Q: How does an antibody grip a surface where acidic and basic side chains lie among nonpolar groups and exposed backbone? That is the problem at this site on a GCN5-like N-acetyltransferase from Bacillota.

The target sequence: MRGLKGKTEVALSGKIDEADLKEILAEHDLAVRGDVSDYVVLKIDGRLCAAGRLVLSGRNCFHLEVFGVRGELRGRGIGGLLLSEIIKRPWKYCREAEGGGDYKSYRLTTVARGGAAGFYEKHGFRAFSFAALPPPYNTQCDDCPDRETCRPLPMVLEKER

The starting antibody Fv: VH: EVKLLESGGGLVQPGGSLKLSCAASGFTFSDYNMNWVRQAPGKGLEWIGEILYLSGTINYTPSLKDKFIISRDNAKNTLYLQMIKVRSEDTALYYCVRMEKYVPEFDSWGQGTLVTVSA VL: QAVVTQESALTTSPGETVTLTCRSSTGAIAEYNDPNWVQEKPDHLFTGLIGGASNRVPGVPARFSGSLIGDKAALTITGAQTEDEAIYFCALRIFNQWVFGGGTKLTVL

Predicted complex (target, then binder):
């Protein structure tokens, strides 16, 4: 175990998590989108350490809209634990996929920012074109004045169970 | 001008090993994903694997992953392919191929190095 | 095990438009499969033509274009030239590996 100690739990968020979610998202210059209960969270000994928002973006296609680790906890493999669990069972962490369908094969997409592309690559994602992202994500960066500094990179993982 | 030059091919006995090299020039080697592809006599192309520059991740065609080891040395601008316990079916031209990072394109190919596995 | 299928051979004439196709055993080809087209000329001279379904590699003549047509990836040569006589390979990204088709021999008469 690479420096992680304590009981790790990955689950959908609840109302009790709202304050901690707002803190993590604010570190990434984000507000809570939609219902606070739509987030997947990783807790260590009850402390919320990382969060993401996974949406169903098409038939057997999930988009990771938000992903972040508490700033003071970065570099400890926490993001990798959360991302690995999301990749393994995305339907478990996406309320729109409730009822469990037959996900014999599926895709995950995201838009990596800054230096984050290497992290996603380590977990099986690869770069692809913005045009291949599901709407509305295929145009989310079209008019962004920060594009050169953000360096958004659309990424995709294709998985077969 | 982008150049990729494979070397290290030759005659090898079944069960032997061989290490191929690809010398790269004309671009910042450490900024590019690199691939090995082979073509057996009279056959089409077979992707062996890749090494990704951002993470160092190495992916292989699943049936080949125990037969080959891909590595790179960015200080020497060199890509490597270690071949393990070769068989006659490994007789092929072996190509070093560059992949464009923003739009995946097999944009630059070497001339290939011939490996002949003879009993 | 995914199979990528191409026409084995096609014949065209100088000045004609010809379309080569690429099909996947796993289903309809989409942009996330990153269709690539590669040209092989005699003596095993390989040149990348198209990546990402439709993006021309720099330096590739404008007569080469890539697209998705129905369930297939396609390479169209508009105004074929005698120097375009070659073998053309399609490659697709499928489940974290690249899979090449068997190649199409294009004859220009």

A: It has to repay the cost of displacing water with close packing and well-placed polar partners. All structures and outcomes here are computed, not measured. Antibody residues are marked HC or LC, for heavy or light chain, and numbered sequentially along each; unmarked residues are the target's. Each step modifies the reference, the best design so far.

Q: What does HC L52A/S55R do?

A: Predicted affinity decreases sharply. In the starting CDR-H2 loop, HC Leu52 rests against Glu121, while HC Ser55 hydrogen-bonds to that glutamate and touches Gly118 and Lys122. The mutant cannot be placed reliably on the target, and neither mutation can be blamed alone.

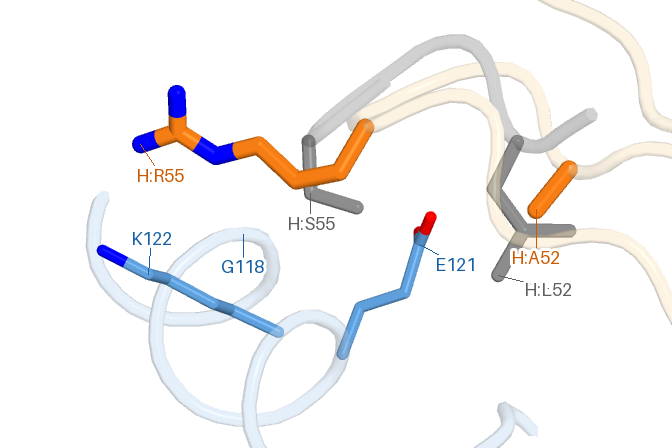
HC L52A/S55R beside Gly118, Glu121 and Lys122, with old side chains gray, new ones orange and target residues blue. These views use one predicted model apiece and draw its polar contacts as dashes; a bond that most other predictions lack is treated as absent in the text.

Q: And HC P104L, in CDR-H3?

A: It is a far poorer predicted binder, with no dependable bound structure. HC Pro104 only grazes Ala127, so that contact hardly explains the drop. Proline restricts the backbone and may hold the loop in shape.

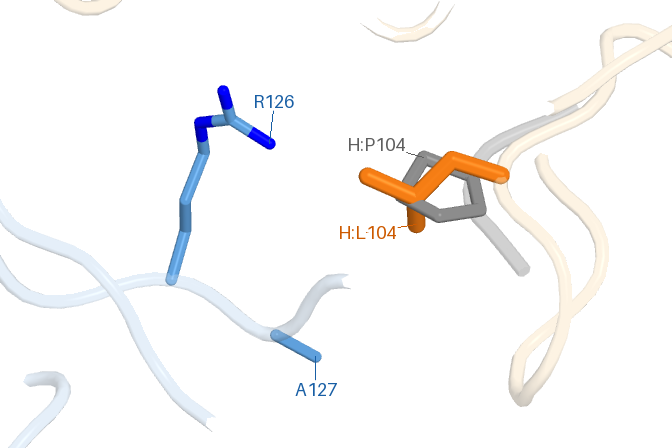
HC P104L near Arg126 and Ala127.

Q: What about HC S55N/Y102W?

A: This pair is much less likely to bind, by the model. It enlarges both the serine bonded to Glu121 and a CDR-H3 tyrosine that brushes Leu153. Crowding is possible, but the binding geometry is too uncertain to tell.

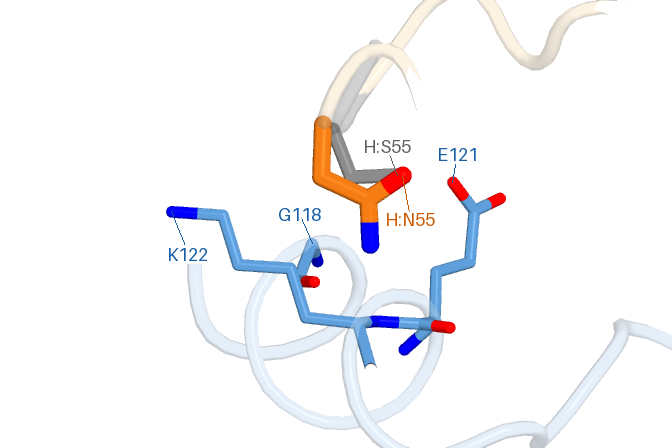
HC S55N, laid onto the earlier design's pose, with Gly118, Glu121 and Lys122.

Q: How does HC Y102R/LC N96Q fare?

A: Predicted affinity is higher, and this becomes the reference. In CDR-L3, LC Asn96 scarcely reaches Gly124, whereas glutamine, one methylene longer, hydrogen-bonds to its backbone. HC position 102 trades a faint contact with Leu153 for one with Phe128, and HC Ser55 loses its packing against Gly118. The new bond is a plausible cause, though this step cannot separate the mutations.

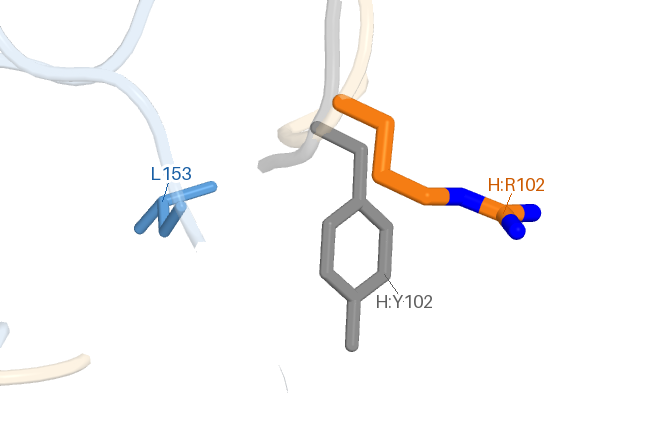
HC Y102R beside Leu153.

Q: What happens on reverting with HC R102Y?

A: Predicted affinity is about the same, so the reference keeps arginine. The tyrosine merely skims Phe128, Ser129 and Leu153. Because this variant differs from the start only by LC N96Q, the glutamine appears to account for the preceding gain.

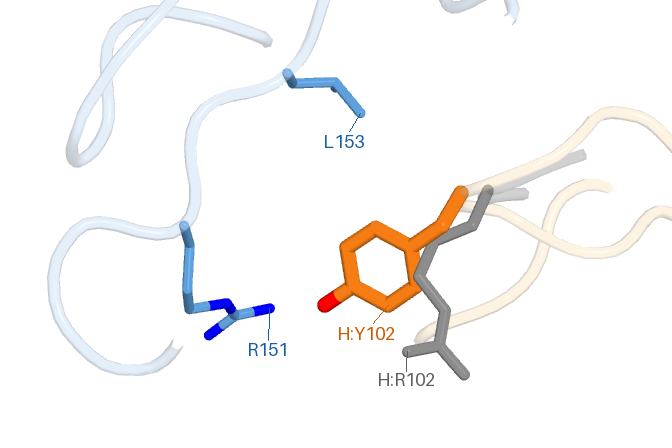
HC R102Y with Arg151 and Leu153.

Q: And next door, HC K101I?

A: Predicted affinity increases, and the mutation is carried forward. HC Lys101 hardly meets Ala127, but isoleucine nestles against both Ala127 and Leu153. HC Arg102 now lies against Leu153 too, although HC Leu54 loses contact with Ala117. A branched hydrocarbon probably suits this nonpolar patch better than a flexible, charged lysine.

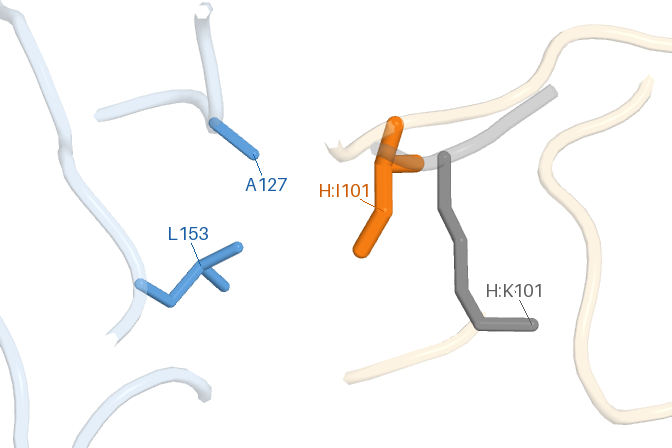
HC K101I with Ala127 and Leu153.

Q: What comes of HC L54F/LC Y32I?

A: It is inferior to the reference by the score. HC Phe54 adds contacts with Ala117 and Leu153. In CDR-L1, LC Ile32 still meets Arg107 and Phe128 but lacks the tyrosine's hydrogen bond to Arg107. Elsewhere, HC Ile101 leaves Ala127, and LC Phe95 loses its backbone bond to Glu158 and its contact with Lys159. These losses seem to outweigh the gains, which include contacts with Ser129, but each mutation's share is unknown.

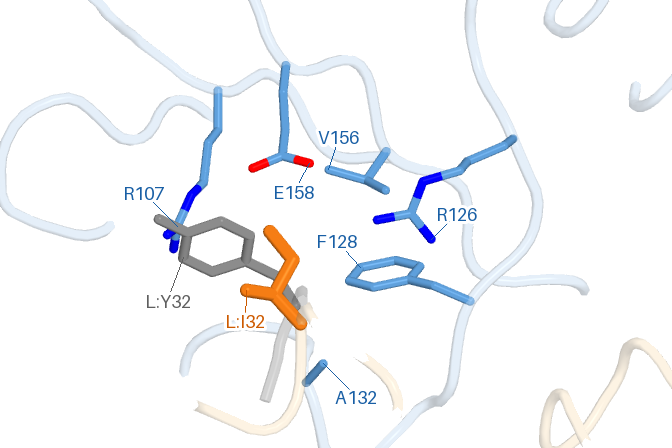
LC Y32I among Arg107, Arg126, Phe128, Ala132, Val156 and Glu158.

Q: What does LC Y32E do alone?

A: Predicted affinity is far lower, and no trustworthy complex emerges. Glutamate might in principle pair with Arg107, but it removes a ring that lies against both Arg107 and Phe128. Opposite charge seems a poor substitute for that fit.

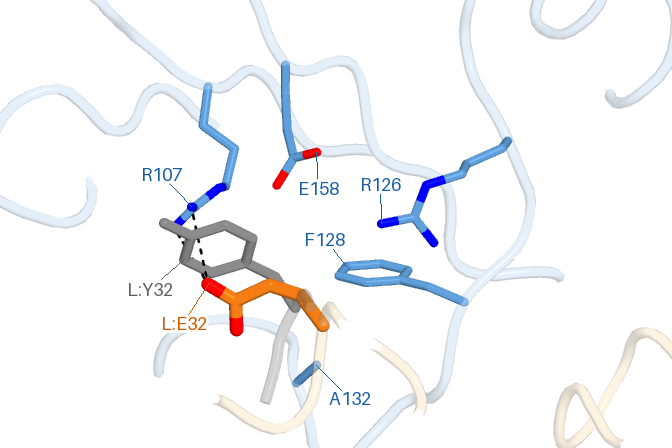
LC Y32E among Arg107, Arg126, Phe128, Ala132 and Glu158.

Q: And HC S55I?

A: This is a poorer predicted binder. Isoleucine keeps the backbone hydrogen bond to Glu121 but gives up serine's side-chain bond and the Gly118 contact. HC Thr57 picks up a bond to Glu121, yet HC Ile101 loses its packing on Ala127 and Leu153, as does HC Arg102 on Leu153. Bulk here may shift how the neighbouring loop sits.

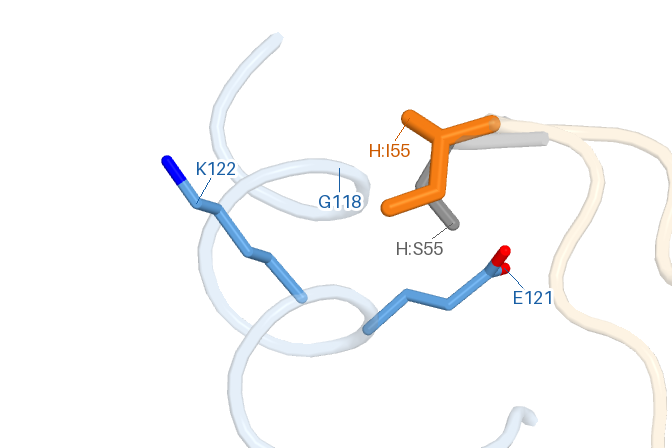
HC S55I with Gly118, Glu121 and Lys122.

Q: How about HC R102I?

A: Predicted affinity decreases. In the current reference, HC Arg102 hydrogen-bonds to the backbone of Pro152 and leans on Leu153. Isoleucine does neither, only brushing Phe128 and Ser129, and HC Ile101 also loses Leu153. Arginine's reach and hydrogen-bond donors appear useful in this setting.

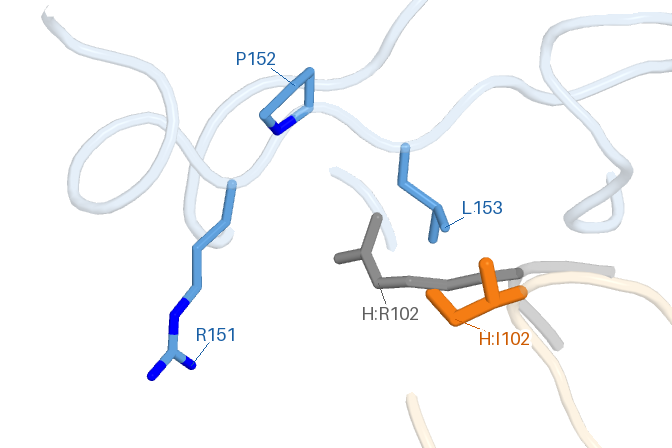
HC R102I near Arg151, Pro152 and Leu153.

Q: What is the result of HC R102Y/LC Y32F?

A: The pair is far inferior by the score. Both new rings preserve the packing, but two hydrogen bonds vanish: HC Arg102 to Pro152, and the LC Tyr32 hydroxyl to Arg107. It is tempting to blame the hydroxyl, since HC R102Y makes little difference earlier. However, that comparison precedes HC K101I, when the arginine is barely engaged, so either loss could matter.

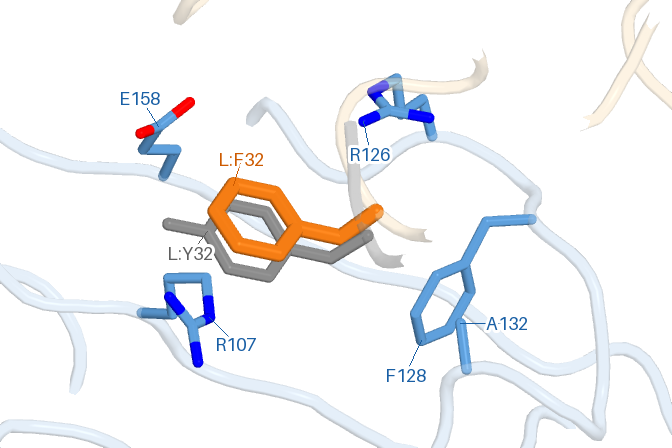
LC Y32F among Arg107, Arg126, Phe128, Ala132 and Glu158.

Q: And HC I101Y?

A: By the model, it is less likely to bind. Tyrosine retains the Ala127 and Leu153 contacts and even hydrogen-bonds to Glu121. Meanwhile, HC Leu54 swaps Glu121 for Ala117, and HC Pro104 loses its packing against Phe128. The larger ring may cost its neighbours more than its new bond repays.

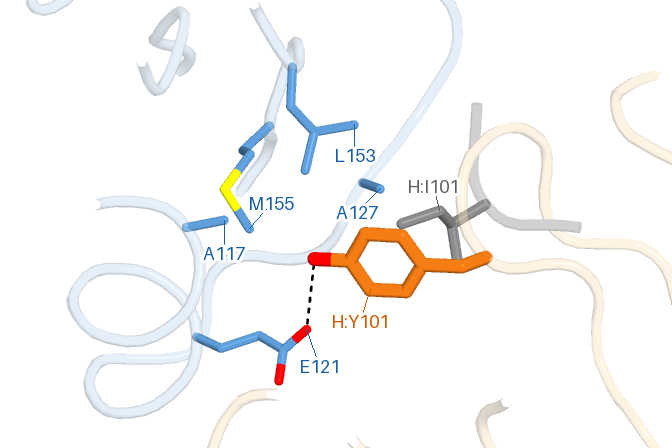
HC I101Y with Ala117, Glu121, Ala127, Leu153 and Met155.

Q: What does HC L52V do?

A: Predicted affinity is much lower, and the binding arrangement becomes uncertain. Valine is shorter and branches nearer the backbone, so it may miss Glu121 or distort CDR-H2. A need for leucine's reach would also fit the earlier pair containing HC L52A.

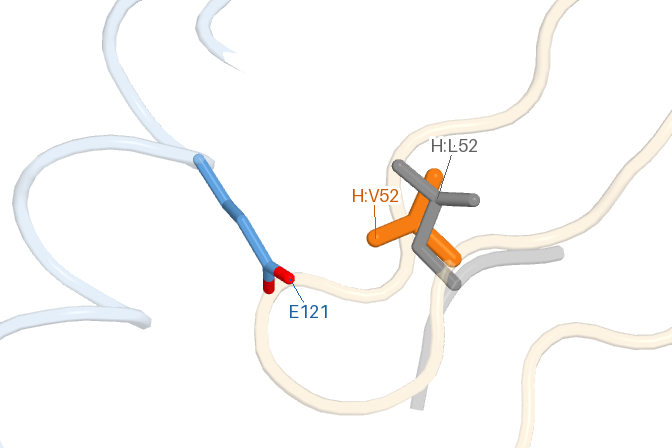
HC L52V beside Glu121.

Q: And LC D34S?

A: Predicted affinity is essentially unchanged, and the reference stays. LC Asp34 forms a salt bridge with Arg126, whereas serine only grazes Arg126 and Phe128; HC Leu54 also gains contact with Ala117. The bridge may barely repay the cost of stripping water from its charges.

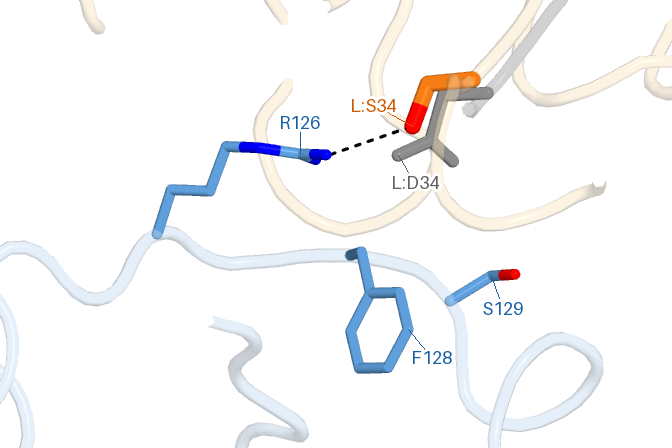
LC D34S near Arg126, Phe128 and Ser129.

Q: Which design is best overall?

A: The one carrying HC K101I/Y102R and LC N96Q. It is a far better predicted binder than the start, with a confidently modelled interface.

Its sequence: VH: EVKLLESGGGLVQPGGSLKLSCAASGFTFSDYNMNWVRQAPGKGLEWIGEILYLSGTINYTPSLKDKFIISRDNAKNTLYLQMIKVRSEDTALYYCVRMEIRVPEFDSWGQGTLVTVSA VL: QAVVTQESALTTSPGETVTLTCRSSTGAIAEYNDPNWVQEKPDHLFTGLIGGASNRVPGVPARFSGSLIGDKAALTITGAQTEDEAIYFCALRIFQQWVFGGGTKLTVL

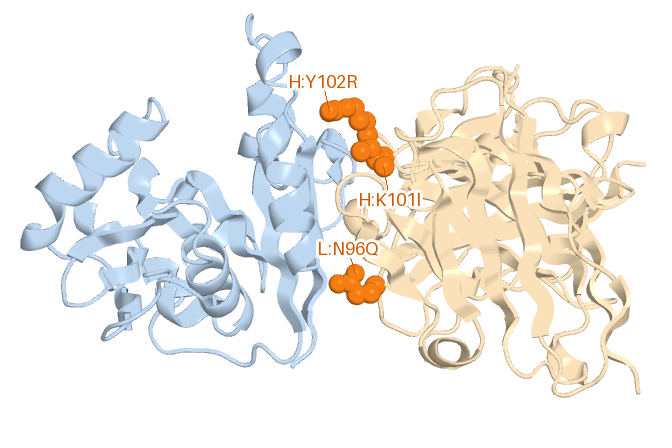
The whole final complex, with the target pale blue, the binder pale orange and the side chains changed from the start as orange spheres.

Q: So what does this target want from a binder?

A: The predictions favor a branched nonpolar side chain at HC 101, against Ala127 and Leu153, and glutamine at LC 96, reaching the Gly124 backbone. Alongside HC Ile101, they prefer arginine at HC 102, bonded to the Pro152 backbone. Around Glu121 they favor leucine at HC 52 and a small hydrogen-bonding serine at HC 55. They also favor keeping HC Pro104 and LC Tyr32, which offers Arg107 both a ring and a hydroxyl. LC Phe95 covers Glu158 to Glu160 but is never varied, while the LC Asp34 salt bridge appears dispensable.

They argue against shortening HC Leu52, adding bulk at HC 55, or putting tyrosine at HC 101 or glutamate at LC 32. An added contact seems to help only when the surrounding interface stays largely intact.